How do you grip a surface that is rich in acids but offers only modest hydrophobic footholds? That is the problem at this site on a molybdenum cofactor biosynthesis protein from Collinsella, where glutamates lie among small side chains on neighbouring helices. A binder has to cover the nonpolar parts without leaving those charges stranded.

The target: MDIRIAIVTCSDTRDMAADEAGAALEELICAQGWTVASHEVVHDEVDEISAAIVRAADDNRSNIVITCGGTGLSLRDVTPEATRAVCDRDVPGIAEAMRAYSMTKTRRAMLSRAVCMQRGGTLVVNFPGSTKAACECWEGIADQFEHAVSMTSGAGH

The starting design, a 67-residue helical minibinder: GQGRRLRRYLRFFSLPTLERLLRRVERRYAARRASGADGEEFARRDEADRRLIEALRREIAERRAQQ

Computed backbone of the complex, before any changes:
């Protein structure tokens, strides 16, 4: 099974060259033997983030879309809202597990507004924007990606 | 230049995670070499995996020495 993961970094201040978290995620994806389907950096605007998620899921045929950034309590943090705007079904267990794992590293994880949802057969998961926090989220839940993709492929009704 | 910066993220992972990642990259590296492929693409992937294996081994060894 070819696991194809897109990265959508949500930041008002960083461009592609400054996207350390996204670059680390690219290497982690490749280290698993998976494919980086696309990598975009967009501003913290609902319409831009939603459009990037749709491109990643629909045009780039990603199994998984990882967003990076925009999950905190700032009024500029709108990634969960942008995700909900273009996704169909909530996957609360992944978001819960991700926060629980991050809580073992920092109690600030309880302030995360991150969600995980499905758009059709594509899983969309919100990661925090710092490289450290994004790597910790990967450590906490990436081992479920192969099984999740297998379930959404329709192979095992 | 960007490769050094990318590898600094390894410090954020637990030792068990680094060990699992090392085994996965080592298996891929060995399988590619056993396939008999060659050429520029092979050389680039071979070098990339070799460098990642070295970085993982260094991080793991450092962690184990600190106990």

All structures and outcomes here are computed, not measured.

The binder's first helix lies against target Ala24, Glu27, Thr131 and Cys135. The following loop meets target Glu139, and the other two helices reach target Ala31. Every replacement is in the binder, and each mutant is compared with the working design, the best so far.

## Position 58

My guess from the prediction is that Arg58Glu strengthens binding. Neither side chain at this third-helix position keeps steady contact with the target, so local chemistry doesn't explain the gain. The pose shifts: binder Arg5 and Leu6 settle against target Glu27 and Ala31, while binder Phe13 leaves target Leu28 and Trp138. This becomes the working design.

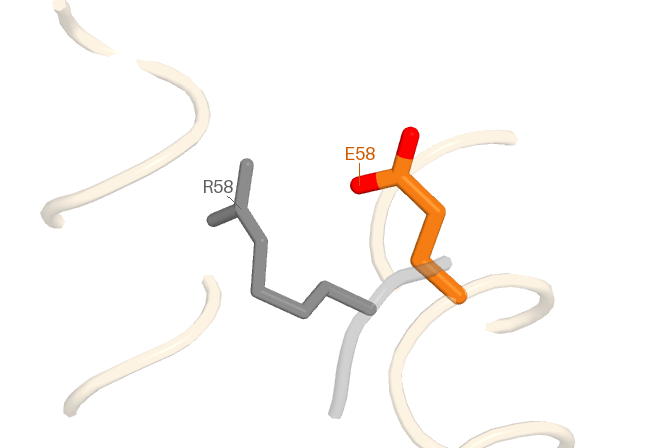
Arg58Glu, with no target residue close enough to draw; close-ups show old side chains gray, new ones orange and target residues blue. Only one of the repeated predictions is pictured each time, with dashes for its possible hydrogen bonds; the description keeps to bonds found in a majority of the models.

## Three lysines

In silico, Leu6Lys + Tyr9Lys + Arg44Lys should lower affinity sharply, and the binder cannot be placed reliably. Leu6 had covered target Ala31, Tyr9 had spanned two target helices, and Arg44 had formed a salt bridge with target Asp2. Trading nonpolar surface for charge may be costly, though the three effects can't be separated.

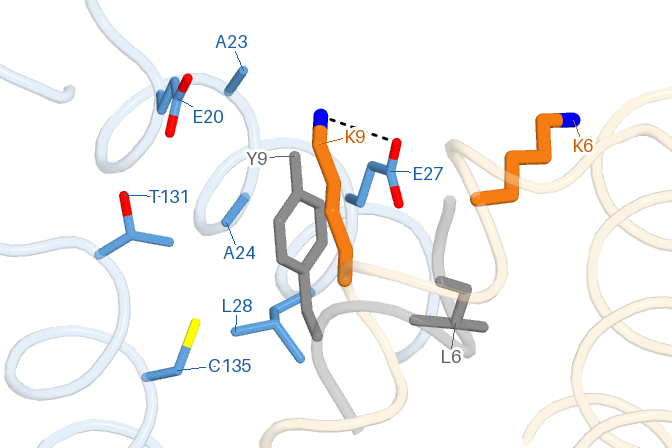
Tyr9Lys and Leu6Lys, with target residues including Ala24, Glu27, Thr131 and Cys135.

## Positions 14, 17, 24 and 48

Predicted binding after Ser14Val + Thr17Ser + Arg24Gln + Ala48His is greatly reduced, with no trustworthy pose. Binder Ser14 and Thr17 had both hydrogen-bonded to target Glu139, while Arg24 and Ala48 only grazed the target. Valine removes a hydroxyl and histidine adds bulk, but no single cause stands out.

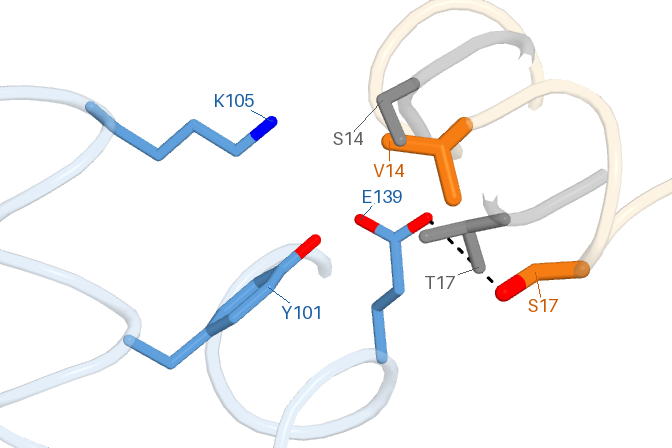
Ser14Val and Thr17Ser, with target Tyr101, Lys105 and Glu139.

## Positions 12, 17, 24 and 40

The binder with Phe12Tyr + Thr17Ser + Arg24Gln + Glu40Pro is a stronger predicted hit, and all four carry forward. Tyr12 lies against target Thr131, Lys132 and Cys135 just as phenylalanine did, and Ser17 keeps the hydrogen bond to target Glu139. Gln24 stays peripheral, and Pro40 has no steady contact.

These unchanged contacts don't explain the gain. Still, Ser17 and Gln24 are tolerated here, which casts suspicion on the previous mutant's Val14 or His48.

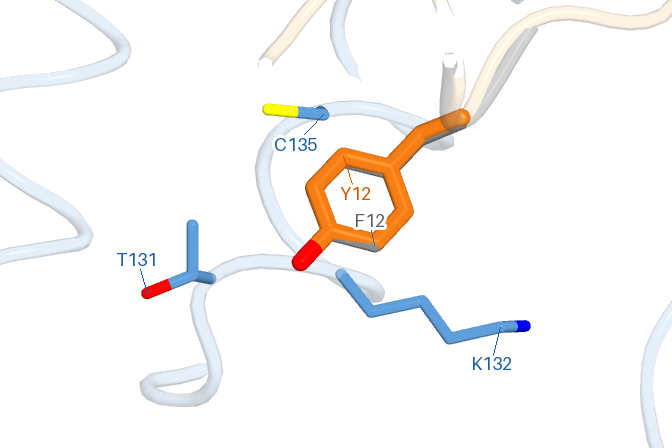
Phe12Tyr, with target Thr131, Lys132 and Cys135.

## Position 48

I expect Ala48His to weaken binding. Alanine, on the third helix, skims target Cys30, Ala31 and Gly33; histidine skims only the first two. Elsewhere, contacts rearrange: binder Leu6 loses target Ala31, and binder Arg28 loses its hydrogen bond to target Gln32. The larger ring may nudge the binder out of its seat.

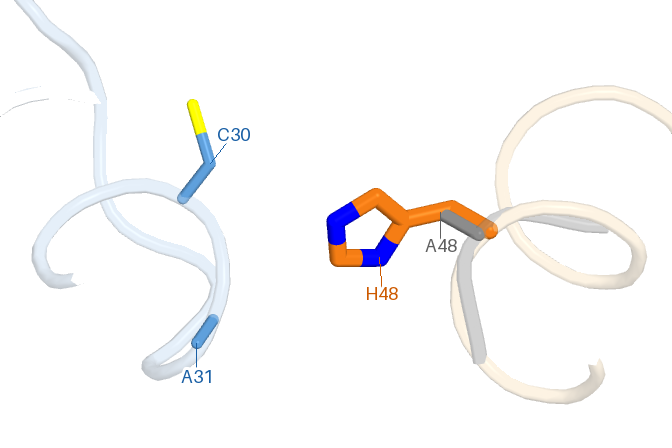
Ala48His, with target Cys30 and Ala31 and the old binder laid onto the new pose.

## Position 13

In silico, Phe13Leu should lower affinity. The loop's phenylalanine rests on target Cys135 and Glu139, whereas leucine touches target Leu28 instead. The pose shifts, and binder Tyr9 loses target Thr131 and Cys135. A branched side chain seems a poor substitute for a flat ring here.

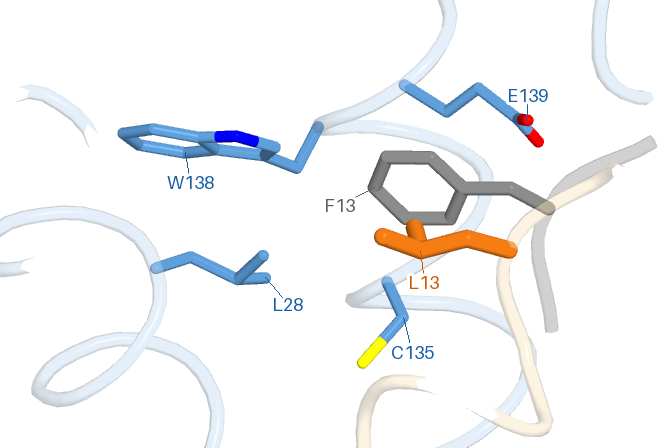
Phe13Leu, with target Leu28, Cys135, Trp138 and Glu139.

## Positions 2, 5 and 13

Modelled binding after Gln2Asn + Arg5Asp + Phe13Asn is far weaker, and the placement becomes uncertain. Binder Gln2 had brushed target Glu27, and Arg5 had leaned on it. Asp5 could repel that glutamate, while small, polar Asn13 gives up the ring that covered target Cys135. Either could contribute.

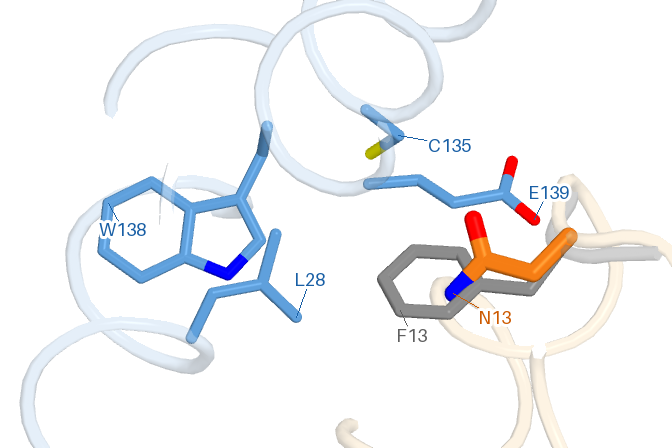
Phe13Asn, with target Leu28, Cys135, Trp138 and Glu139.

## Positions 9, 14 and 21

The binder with Tyr9Trp + Ser14Ala + Leu21Gln is predicted to be a stronger hit and becomes the working design. Trp9 keeps tyrosine's contacts with target Ala24, Glu27, Thr131 and Cys135, reaches Glu20 too, and hydrogen-bonds to Glu27. An indole offers both a broad face and an NH donor, a good match for small residues edged by acids.

Ala14 loses serine's side-chain hydrogen bond to target Glu139 but keeps the backbone one. Position 21 trades a glancing contact with target Gln32 for one with Glu139. Tryptophan is a plausible source of the gain, but it is not tested alone.

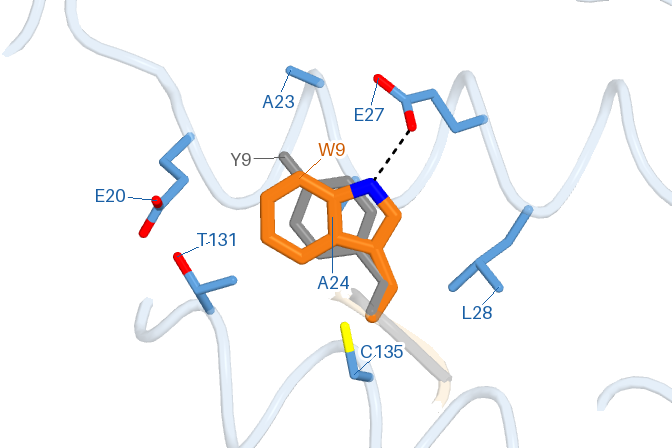
Tyr9Trp, with target residues including Glu20, Ala24, Glu27, Thr131 and Cys135.

## Positions 13, 14 and 48

My expectation is that Phe13Leu + Ala14Thr + Ala48His weakens binding severely. No dependable pose emerges. Leu13 and His48 have each been unfavorable alone, so the result says little about threonine at position 14, where the binder's backbone had bonded to target Glu139.

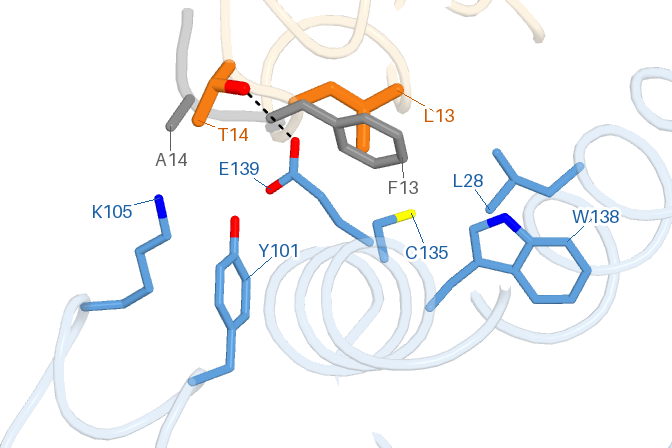
Phe13Leu and Ala14Thr, with target residues including Lys105, Cys135 and Glu139.

## Position 13 on the current design

In silico, Phe13Leu alone should lower affinity steeply. The earlier design found a shifted pose with leucine, but this one finds no convincing arrangement. The ring against target Cys135 and Glu139 appears to matter even with Trp9 nearby.

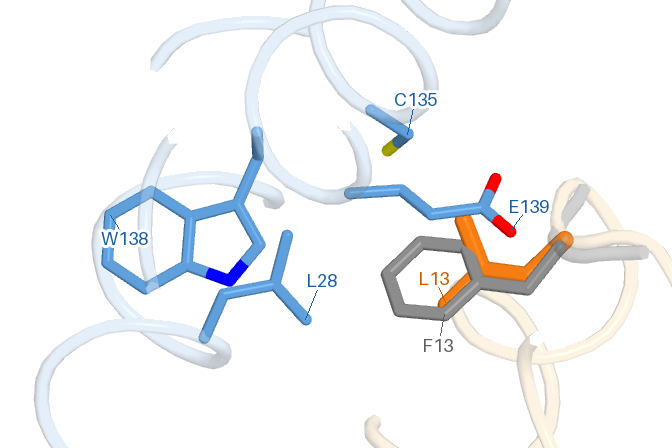
Phe13Leu, with target Leu28, Cys135, Trp138 and Glu139.

## Position 48 on the current design

Computed binding after Ala48His is greatly reduced. Where alanine made only light contact, histidine now hydrogen-bonds to the backbone of target Cys30 and presses against Gly33. Those additions don't explain a loss, but they show that more contact need not mean a better design. This spot may simply suit a small residue.

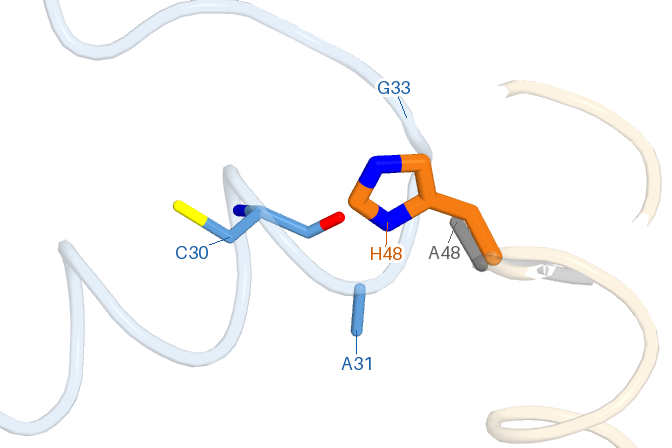
Ala48His, with target Cys30, Ala31 and Gly33.

## Positions 4, 13 and 48

The binder with Arg4Glu + Phe13Leu + Ala48His is a far weaker predicted hit, with its position unresolved. Arg4 had no steady contact with the target. Each of the other replacements is damaging alone, so the charge reversal can't be judged.

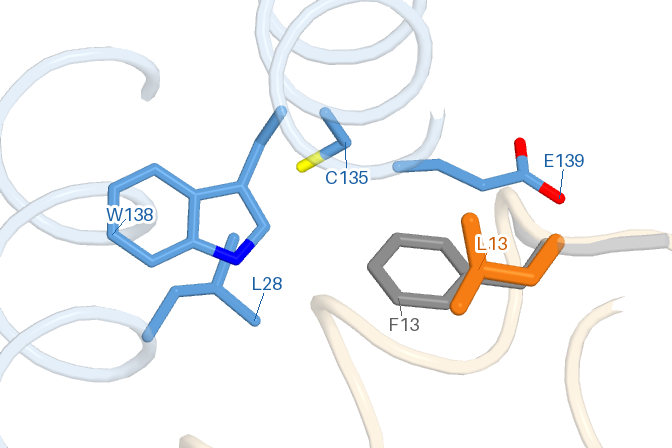
Phe13Leu, with target Leu28, Cys135, Trp138 and Glu139 and the mutant laid onto the earlier pose.

## Positions 9, 13 and 14

I would predict that Trp9Tyr + Phe13Leu + Ala14Thr weakens binding greatly. The model offers no firm placement. Tyrosine shrinks the ring that reached target Glu20, but Leu13 alone causes a large drop, so this is no clean test of tryptophan or of position 14.

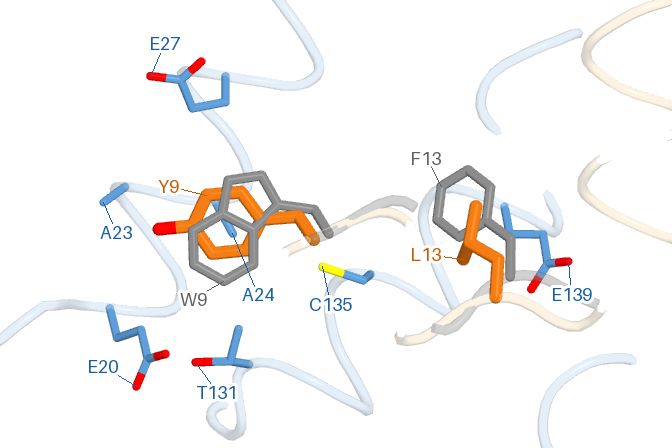
Trp9Tyr and Phe13Leu, with target residues including Glu20, Glu27, Cys135 and Glu139.

## Positions 5, 14 and 24

In silico, Arg5Glu + Ala14Leu + Gln24Asn should lower affinity substantially. Glu5 only grazes target Glu27, where arginine had rested, perhaps because like charges repel. Leu14 keeps the backbone bond to target Glu139 and adds contact with Lys105, while Asn24 loses a faint touch on target Asp143. The acid is a reasonable suspect, as is bulk in the loop.

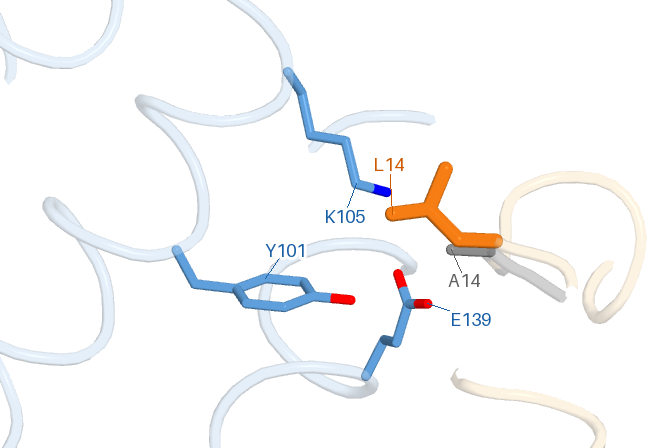
Ala14Leu, with target Tyr101, Lys105 and Glu139.

## Position 20

Predicted binding after Arg20Lys is about unchanged. On the second helix, lysine forms a salt bridge with target Asp143, where arginine had no steady partner. An ion pair at the edge may earn little because water competes for both charges. The working design keeps arginine.

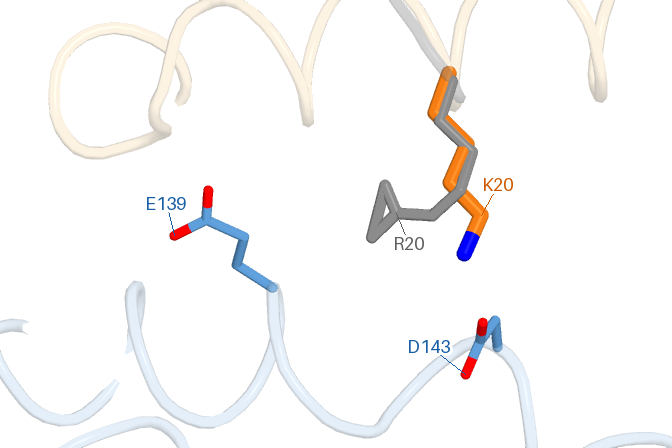
Arg20Lys, with target Glu139 and Asp143.

## Positions 12, 13, 17 and 52

The binder with Tyr12Leu + Phe13Met + Ser17Pro + Leu52Phe is modelled as a far weaker hit, without a credible pose. Two rings that covered target Cys135 disappear, proline removes the hydroxyl that can bond to target Glu139, and phenylalanine adds bulk beside target Ala31. Any of these could be responsible.

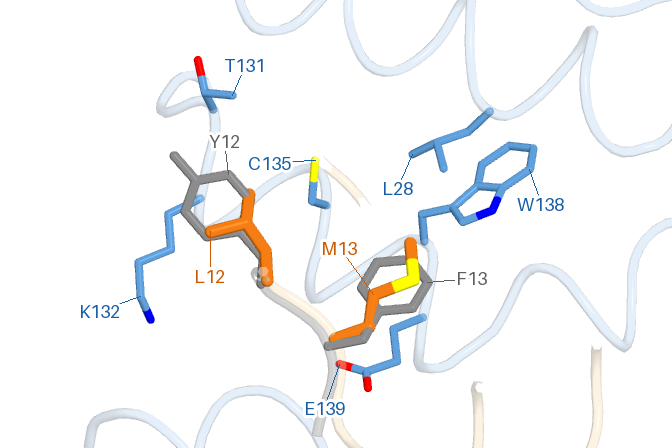
Tyr12Leu and Phe13Met, with target residues including Thr131, Lys132, Cys135 and Glu139.

## Tyrosine at position 13

My guess from the model is that Phe13Tyr weakens binding. Tyrosine stays against target Glu139 but loses Cys135. Aromatic character alone is apparently not enough: the added hydroxyl may keep the ring from seating as phenylalanine does.

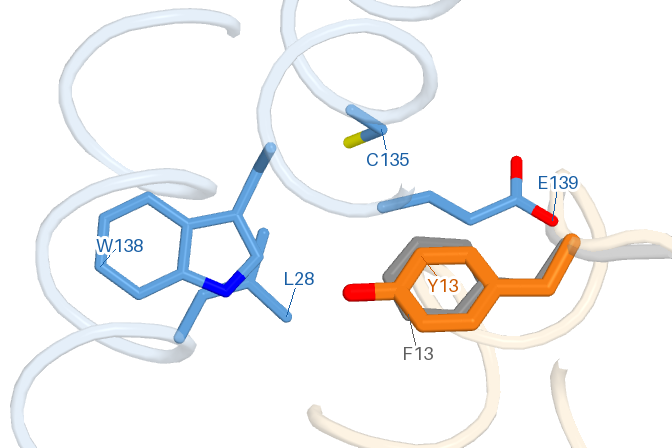
Phe13Tyr, with target Leu28, Cys135, Trp138 and Glu139.

## Position 2

In silico, Gln2Ala should leave affinity about the same. Glutamine has no steady contact in the working design, and alanine merely brushes target Glu27. This end of the first helix seems to contribute little, and glutamine stays.

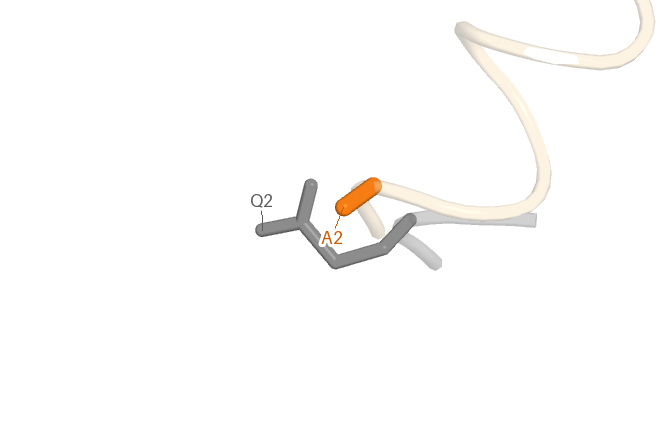
Gln2Ala, with no target residue close enough to draw.

## Three arginines

Expected binding after Arg5Lys + Arg28Tyr + Arg44Asp is greatly reduced, and no pose is well supported. Binder Arg5 had rested on target Glu27, Arg28 had hydrogen-bonded to target Gln32, and Arg44 to the backbone of target Gly33. Aspartate cannot replace arginine as a donor, though the loss belongs to the whole set.

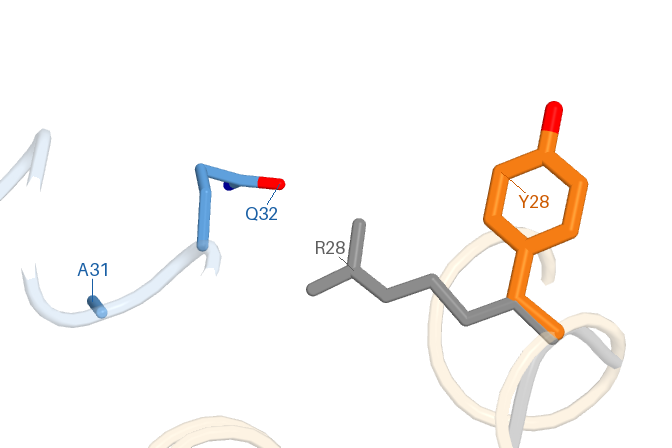
Arg28Tyr, with target Ala31 and Gln32 and the mutant laid onto the earlier pose.

## What this target wants

The best design carries Tyr9Trp + Phe12Tyr + Ser14Ala + Thr17Ser + Leu21Gln + Arg24Gln + Glu40Pro + Arg58Glu. It is predicted to bind far better than the start, with a confidently modelled interface.

Its sequence: GQGRRLRRWLRYFALPSLERQLRQVERRYAARRASGADGPEFARRDEADRRLIEALREEIAERRAQQ

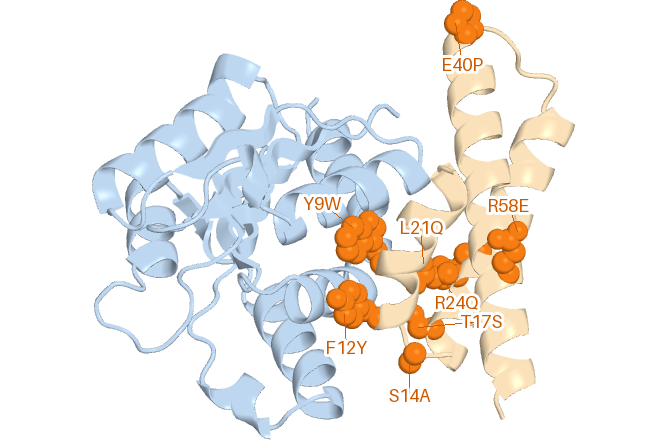
The final complex, target pale blue and binder pale orange, with side chains that differ from the start as orange spheres.

The predictions favor three aromatic binder residues around target Cys135: tryptophan at 9, which also bonds to target Glu27, tyrosine or phenylalanine at 12, and phenylalanine at 13. The evidence is clearest at 13, where leucine and tyrosine each do worse alone. Target Glu139 takes hydrogen bonds from the backbone of a small residue at binder position 14 and from serine or threonine at 17.

Around this core, the favored design covers target Ala31 with Leu6 and Leu52 and keeps alanine at 48. Its Arg5 lies against target Glu27, while Arg28, Arg44 and Arg45 hydrogen-bond to target Gln32 and the backbones of Gly33 and Met1, though none of these arginines is tested alone.

The predictions argue against replacing Phe13 or putting histidine at 48. More tentatively, since these come only in combinations, they discourage acids at 5 or 44, lysines at 6 and 9, and bulkier residues at 14.